Side-chain replacements in a minibinder for a SPOR domain-containing protein

The target is a SPOR domain-containing protein from a Hyphomicrobiales bacterium: MASTIGAPLTITPPDAATPTVEASAAPPEAAQTTEIPEKMVDARTTATGGPAYSLRLASSLSESDARATLSQLQRQFPGALQNGSVTRDNLGSFGVFYRVKVGPLSREAAERVCSRLRSAGKKCIVTPG

The starting binder is: SEEEEEQEVELIIDEFDEIMMAYRNKLKKKGLLTARAQKFFKRMRKRFGKEAVKKLMKANGGDRKKVKKAFAKMLEAGLRKILKEELQ

In silico complex, binder last:
Amino acid sequence: MASTIGAPLTITPPDAATPTVEASAAPPEAAQTTEIPEKMVDARTTATGGPAYSLRLASSLSESDARATLSQLQRQFPGALQNGSVTRDNLGSFGVFYRVKVGPLSREAAERVCSRLRSAGKKCIVTPG
Amino acid sequence: SEEEEEQEVELIIDEFDEIMMAYRNKLKKKGLLTARAQKFFKRMRKRFGKEAVKKLMKANGGDRKKVKKAFAKMLEAGLRKILKEELQ
């Protein structure tokens, strides 16, 4: 009962019997275990082997100035500063500062991004943590 | 290692810039950010390059908090002297 009705065209995939091959195009969630689910990693039992570097790009006494600086840098370096944020840091008697930071990154990624910014004349400091 | 030491020194220099920013802002708000005060901040930034920061670290046992405090004291002393001379 292998009827050949319905595949008259370019019969290159004559049986079309393998359209199911395309149905399994989704990489199954078998990759489900190749990643570390963040749910399983308790914040209190941090995996100390993880890379924990960040970039310090700027500091300001004004939050709005820091945010504008981050936005400007993100436009100048599209995609490179996606993990960028402005953090509020209390420096005690010196007051509150707003630092433009990027991270977390591996050491290699941090150095690569910093090299790119320094080549364009921008301040960039790789920091652990 | 020398690479890790240089990264720490760069961080300390950046923190010195932040401290100077705080003092500059305080003077500006009081109307005391004179041309001589601005030149003093310039001299301090030039004075504290990598070698000077390394020496200050050694003098303070590698304690970054003590290093920042020592730098702040030098700023205050210098600014106080400059402002006193301008009142003469």
């Amino acid at each position: 009962m292998a009827s050949t009705i319905g595949a008259p065209l370019t019969i290159t995939p004559p049986d079309a019997a393998t359209p199911t091959v395309e149905a399994s195009a989704a990489p199954p969630e078998a990759a489900q275990t190749t990643e570390i689910p963040e749910k399983m990693v308790d914040a209190r039992t941090t995996a100390t082997g993880g890379p924990a570097y960040s970039l310090r790009l700027a500091s300001s006494l004004s939050e709005s100035d820091a945010r504008a600086t981050l936005s400007q840098l993100q436009r100048q370096f599209p995609g490179a500063l996606q993990n960028g944020s402005v953090t509020r840091d209390n420096l005690g008697s010196f007051g509150v500062f707003y630092r433009v930071k990027v991270g977390p990154l591996s050491r290699e990624a941090a150095e690569r991004v910093c090299s790119r910014l320094r080549s364009a004349g921008k301040k960039c400091i790789v920091t652990p943590g | 290692s020398e690479e890790e030491e240089e990264q720490e020194v760069e961080l300390i220099i950046d923190e010195f810039d932040e401290i100077m920013m705080a003092y500059r802002n305080k003077l500006k708000k009081k109307g005391l950010l004179t041309a001589r005060a601005q030149k003093f901040f310039k001299r301090m930034r030039k004075r504290f390059g990598k070698e000077a920061v390394k020496k200050l670290m050694k003098a303070n046992g590698g304690d970054r908090k003590k290093v920042k405090k020592a730098f702040a004291k030098m700023l205050e002393a210098g600014l106080r002297k400059i402002l006193k001379e301008e009142l003469q």

Every structure and binding effect here is a computer prediction, and none has been measured.

What does the binder's Asp14→Phe + Lys69→Met do in the first round? The pair is predicted to strengthen binding. Asp14 formed salt bridges with the target's Arg56 and Lys123 and touched Ile125. Phe14 lies against all three plus Cys124, plausibly because a ring suits the hydrocarbon parts of this patch. The binder shifts, its Glu15 and Asp17 pairing with the target's Arg99 and Lys123, while Glu18 loses a hydrogen bond to the target's Ser59. Position 69 makes no lasting contact, but the two effects cannot be separated. Both replacements enter the running best.

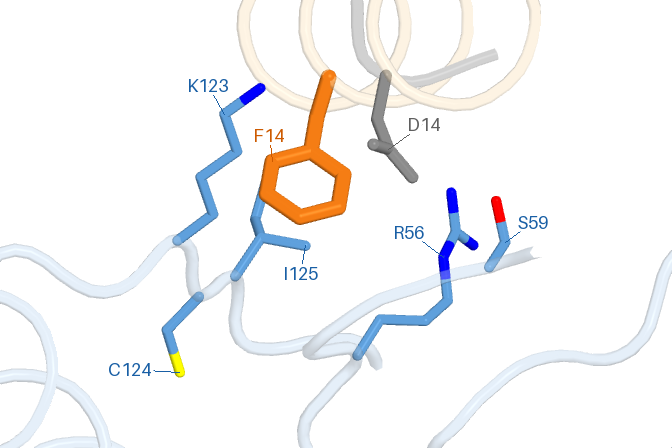
Asp14→Phe beside target Arg56, Lys123, Cys124 and Ile125, with the old side chain gray, the new one orange and target residues blue. Each close-up shows one of several predicted models, with close polar atoms joined by dashes; only those that persist from model to model count as bonds in the text.

How does Ala22→Gly, in the binder's first helix, fare? It is predicted to strengthen binding and is carried forward. Alanine rested on the target's Ser60, Leu61 and Phe97, whereas glycine only grazes the last two. Glycine usually destabilizes helices, but losing the methyl group may let this one sit more comfortably on the target.

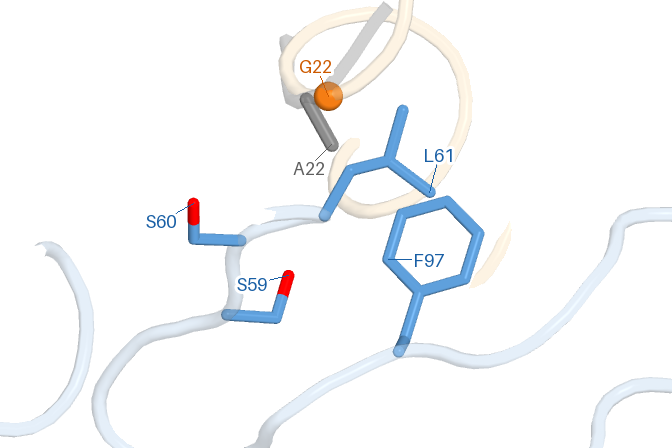
Ala22→Gly near target Ser59, Ser60, Leu61 and Phe97.

What happens with Phe14→Asp + Lys68→Val? Predicted binding weakens greatly, and the binder cannot be placed reliably. The round removes the ring from the target's patch around Ile125, along with a lysine that brushed the target's Phe94. Losing the ring is a plausible cause, though the starting binder managed with Asp14 and Val68 may contribute.

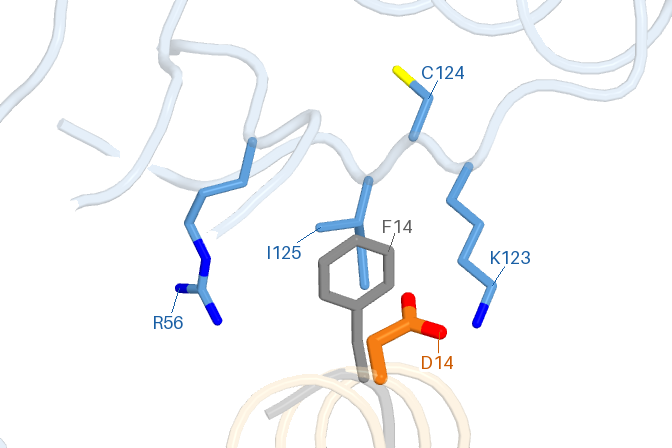
Phe14→Asp, overlaid on the earlier pose, with target Arg56, Lys123, Cys124 and Ile125.

And Glu10→Leu + Glu18→Val + Gly22→Ala? These are predicted to weaken binding severely, leaving no dependable binding position. Glu10 paired with the target's Arg118, and Glu18 with its Arg56 and Arg99. Neither leucine nor valine can form such salt bridges, and alanine restores the methyl group at 22. Any or all could be responsible.

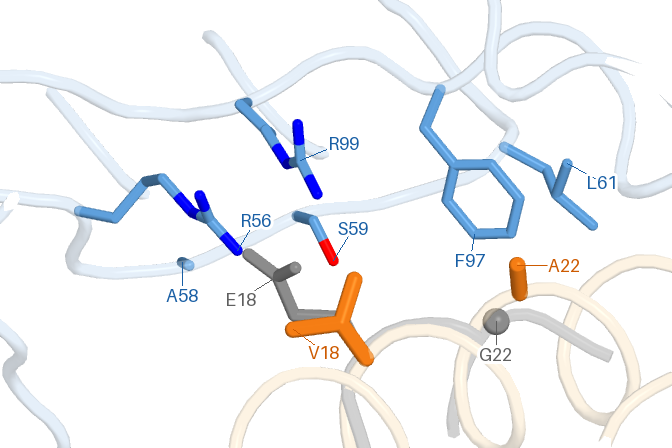
Glu18→Val and Gly22→Ala, overlaid on the earlier pose, with target Arg56, Leu61, Phe97 and Arg99.

What comes of Glu3→Asp + Asp17→Glu + Ile19→Leu? The prediction is for far weaker binding, with no trustworthy placement. Glu3 had no regular contact, but Asp17 paired with the target's Lys123, and Ile19 nestled against its Leu91, Phe94 and Phe97. Each replacement preserves chemical character, so altered reach or branching may matter, though no single culprit emerges.

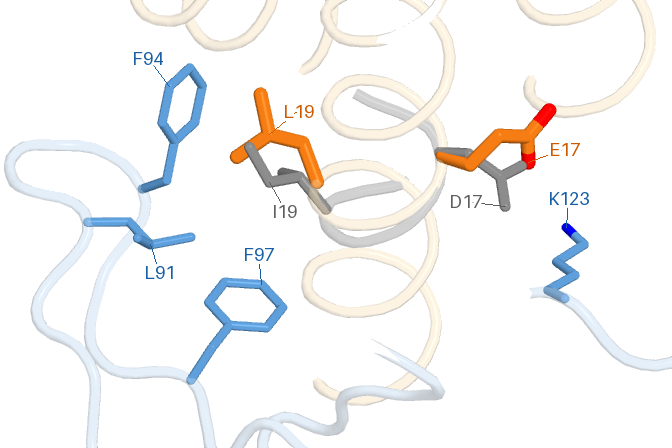
Ile19→Leu and Asp17→Glu, overlaid on the earlier pose, with target Leu91, Phe94, Phe97 and Lys123.

Where does Lys30→Gln lead? Predicted binding is essentially unchanged, and the running best stays. Neither side chain holds a contact with the target, so the positive charge here appears dispensable.

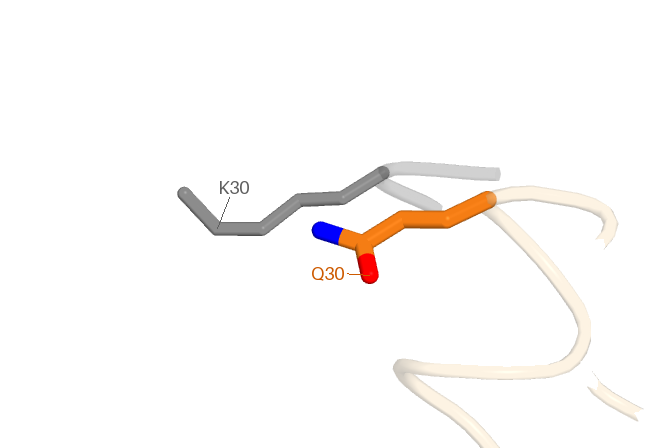
Lys30→Gln, with no target residue near enough to draw.

What is the effect of Asn25→His? It is predicted to weaken binding. Asn25 had no lasting contact in the running best, while histidine reaches the target's Leu61. The binder shifts, however, separating its Glu18 from the target's Arg56, Phe14 from Cys124, and Ile19 from Leu91. The new contacts apparently fail to make up for these losses.

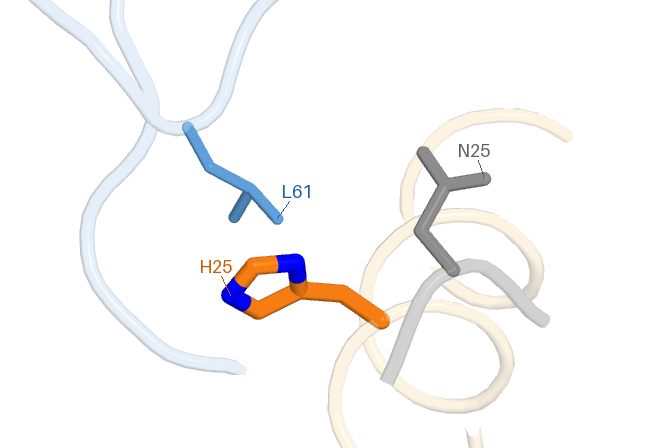
Asn25→His beside target Leu61, with the old binder overlaid on the new pose.

How about Leu11→Tyr + Tyr23→Phe + Leu75→Ile? Together they are predicted to weaken binding sharply. Leu11 touched the target's Ile125, and tyrosine adds Thr127 and a hydrogen bond to Arg56. But the binder's Tyr23 had rested on the target's Leu61 and Phe97 and hydrogen-bonded to the Phe94 backbone. Phe23, lacking the hydroxyl, keeps none of this, and Ile75 loses leucine's contact with Phe94. The binder also moves, breaking its Glu18 salt bridge to Arg56. Both the added bulk and the lost contacts could contribute.

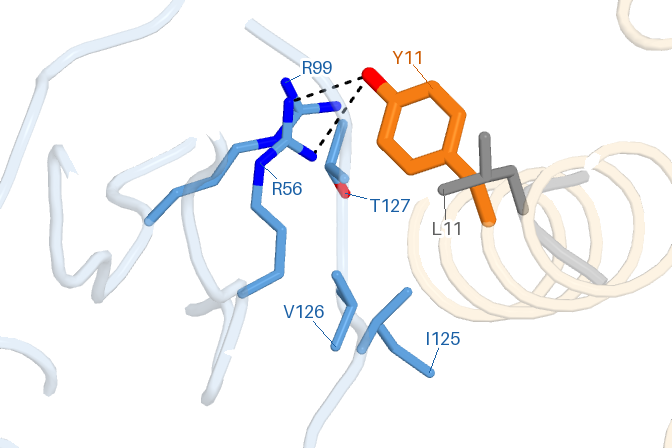
Leu11→Tyr near target Arg56, Arg99, Ile125 and Thr127.

What follows from Lys30→Gln + Lys50→Pro + Arg64→Val? This combination is predicted to strengthen binding and becomes the running best. None of these positions touches the target steadily, before or after, so contacts offer no explanation. Lys30→Gln did little alone, which hints at the other replacements, perhaps acting through the binder's fold or reduced positive charge.

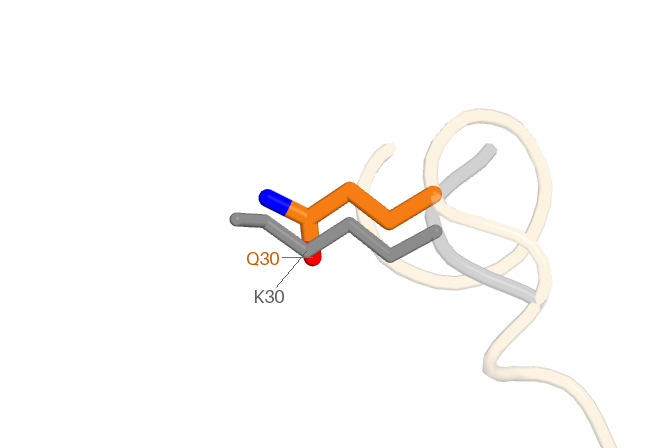
Lys30→Gln, with no target residue within drawing distance.

How does the binder respond to Gln7→Met + Glu15→Gln? Binding is predicted to be much weaker, and no reliable arrangement emerges. Gln7 had no stable contact, whereas Glu15 formed a salt bridge with the target's Arg99. Glutamine has a similar shape but no charge, making it the likelier cause, although this round cannot separate the two.

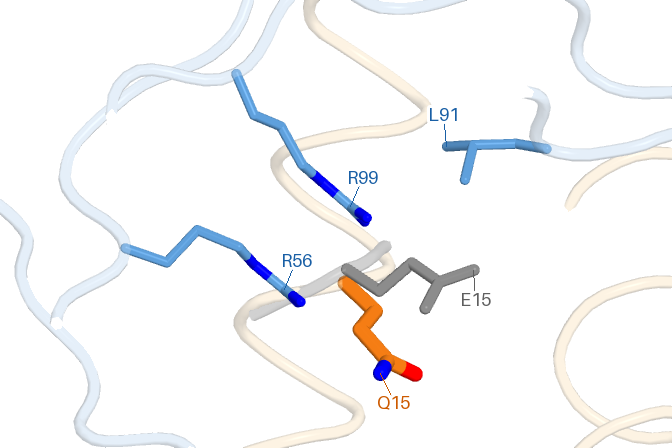
Glu15→Gln, overlaid on the earlier pose, with target Arg56, Leu91 and Arg99.

What do Leu11→Ile + Glu51→Ala bring? Predicted binding stays about level, and neither is kept. Isoleucine retains leucine's contact with the target's Ile125 and adds Thr127, while position 51 remains off the interface. An aliphatic side chain of the same size seems to serve equally well at 11.

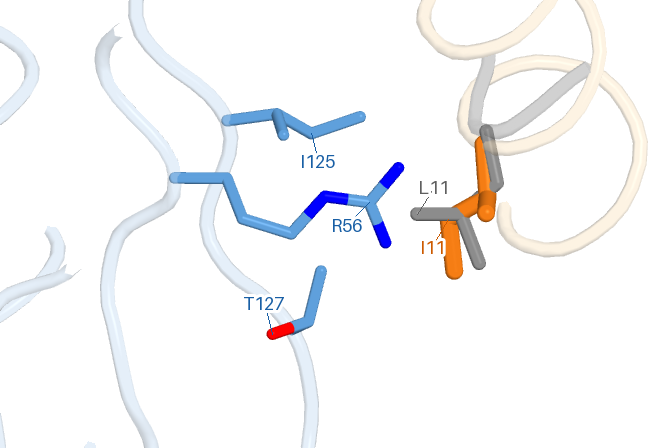
Leu11→Ile near target Arg56, Ile125 and Thr127.

And Glu10→Asp + Leu11→Ile + Leu83→Val? There is no appreciable predicted change, so the running best stands. Glu10 now leans on the target's Ile125, which the shorter aspartate hardly reaches. Ile11 again touches Ile125 and Thr127, and position 83 has no persistent contact. These small differences may be unimportant or may cancel.

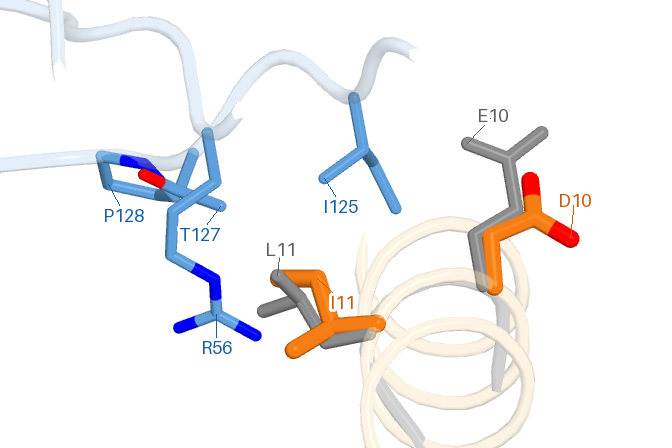
Leu11→Ile and Glu10→Asp near target Arg56, Ile125 and Thr127, with the old binder overlaid on the new pose.

What results from Glu10→Asp + Phe16→Met? The pair is predicted to weaken binding. Asp10 again loosens the contact with the target's Ile125, while neither residue at 16 engages the target. Since Asp10 was tolerated in the previous round, Met16 is suspect, possibly because the ring supports the binder's own core.

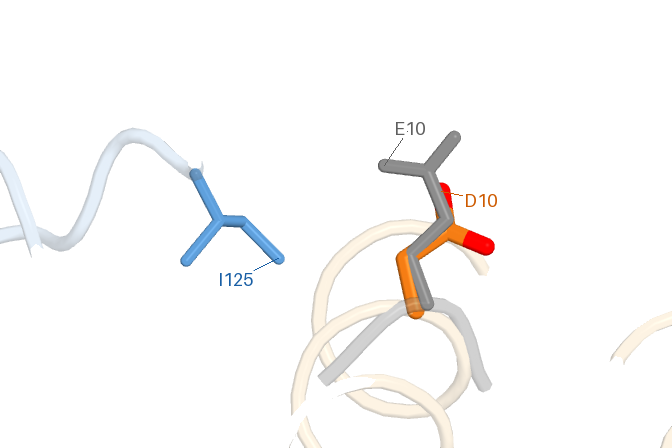
Glu10→Asp beside target Ile125, with the old binder overlaid on the new pose.

What does Glu15→Gln do alone? It is predicted to weaken binding drastically, again leaving the binder's placement uncertain. This replacement is therefore sufficient without Met7. The likely reason is that a neutral amide cannot stand in for the carboxylate paired with the target's Arg99.

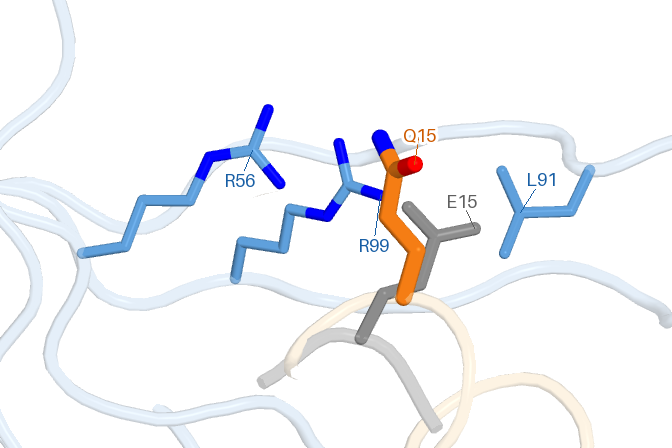
Glu15→Gln near target Arg56, Leu91 and Arg99.

How do Glu10→Asp + Lys26→Arg turn out? Predicted binding is much as before, and they are not carried forward. Asp10 only skims the target's Ile125, and arginine lies against the target's Leu61 as lysine did, presumably because both have long hydrocarbon stems. Another tolerated Asp10 adds to the suspicion of Met16.

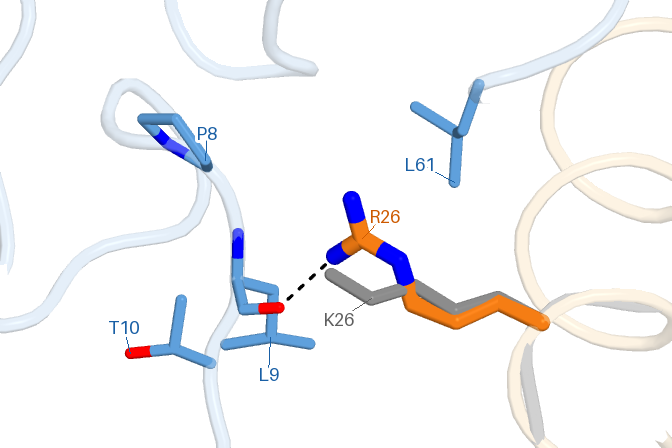
Lys26→Arg near target Pro8, Leu9, Thr10 and Leu61, with the old binder overlaid on the new pose.

What about Leu11→Phe? A large weakening of binding is predicted. The ring keeps the contact with the target's Ile125 and reaches Thr127, but the binder shifts. Despite gains elsewhere, its Phe14 leaves the target's Cys124, and Ile19 leaves Leu91 and Phe97. Isoleucine also reached Thr127 and was tolerated, so aromatic bulk is the probable problem, consistent with the round containing Tyr11.

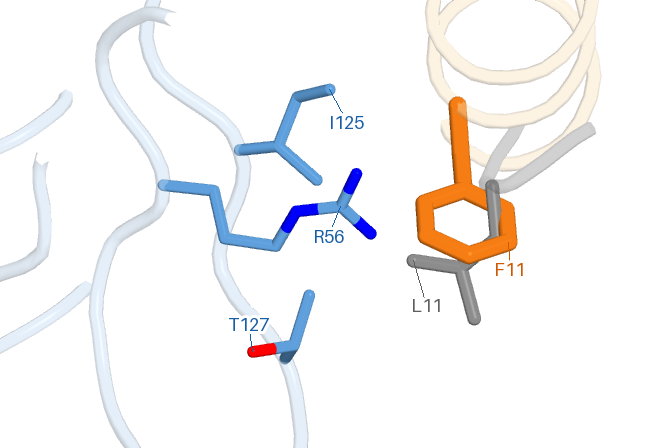
Leu11→Phe near target Arg56, Ile125 and Thr127.

The best design overall carries Asp14→Phe + Ala22→Gly + Lys30→Gln + Lys50→Pro + Arg64→Val + Lys69→Met. It is predicted to bind far more strongly than the start, with a confidently modelled interface.

Its sequence is: SEEEEEQEVELIIFEFDEIMMGYRNKLKKQGLLTARAQKFFKRMRKRFGPEAVKKLMKANGGDVKKVKMAFAKMLEAGLRKILKEELQ

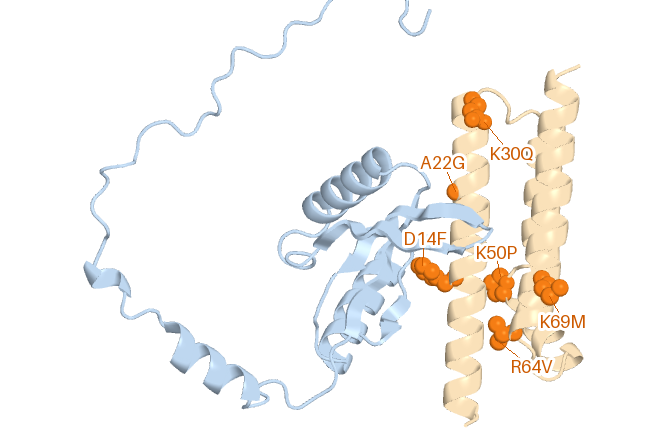
The final complex, with the target pale blue, the binder pale orange and side chains that differ from the start as orange spheres.

What does this target want from a binder? The predictions favor a helix combining acidic and closely fitted hydrophobic side chains. The binder's Glu15 pairs with the target's Arg99, Glu18 with Arg56 and Arg99, and Asp17 with Lys123, and the evidence is clearest for the charge at 15. Around the target's Ile125, they favor phenylalanine at binder position 14 and leucine or isoleucine at 11, with glutamate or aspartate acceptable at 10.

On the target's hydrophobic loops and neighboring strands, the binder's Ile19 covers Leu91, Phe94 and Phe97, while its Phe71, Ala72 and Leu75 gather around Phe94. Glycine is preferred to alanine at 22, and the binder's Tyr23 supplies both a ring and a hydrogen bond. Lysine or arginine at 26 meets the target's Leu61, and the binder's Lys29 pairs with its Asp65.

The predictions argue against neutralizing Glu15, putting an aromatic ring at 11, or placing histidine at 25. They also suggest caution in altering binder positions 14, 16 to 19, 23 and 75, although those changed only alongside others. An added contact is not favored if it displaces the rest of the helix.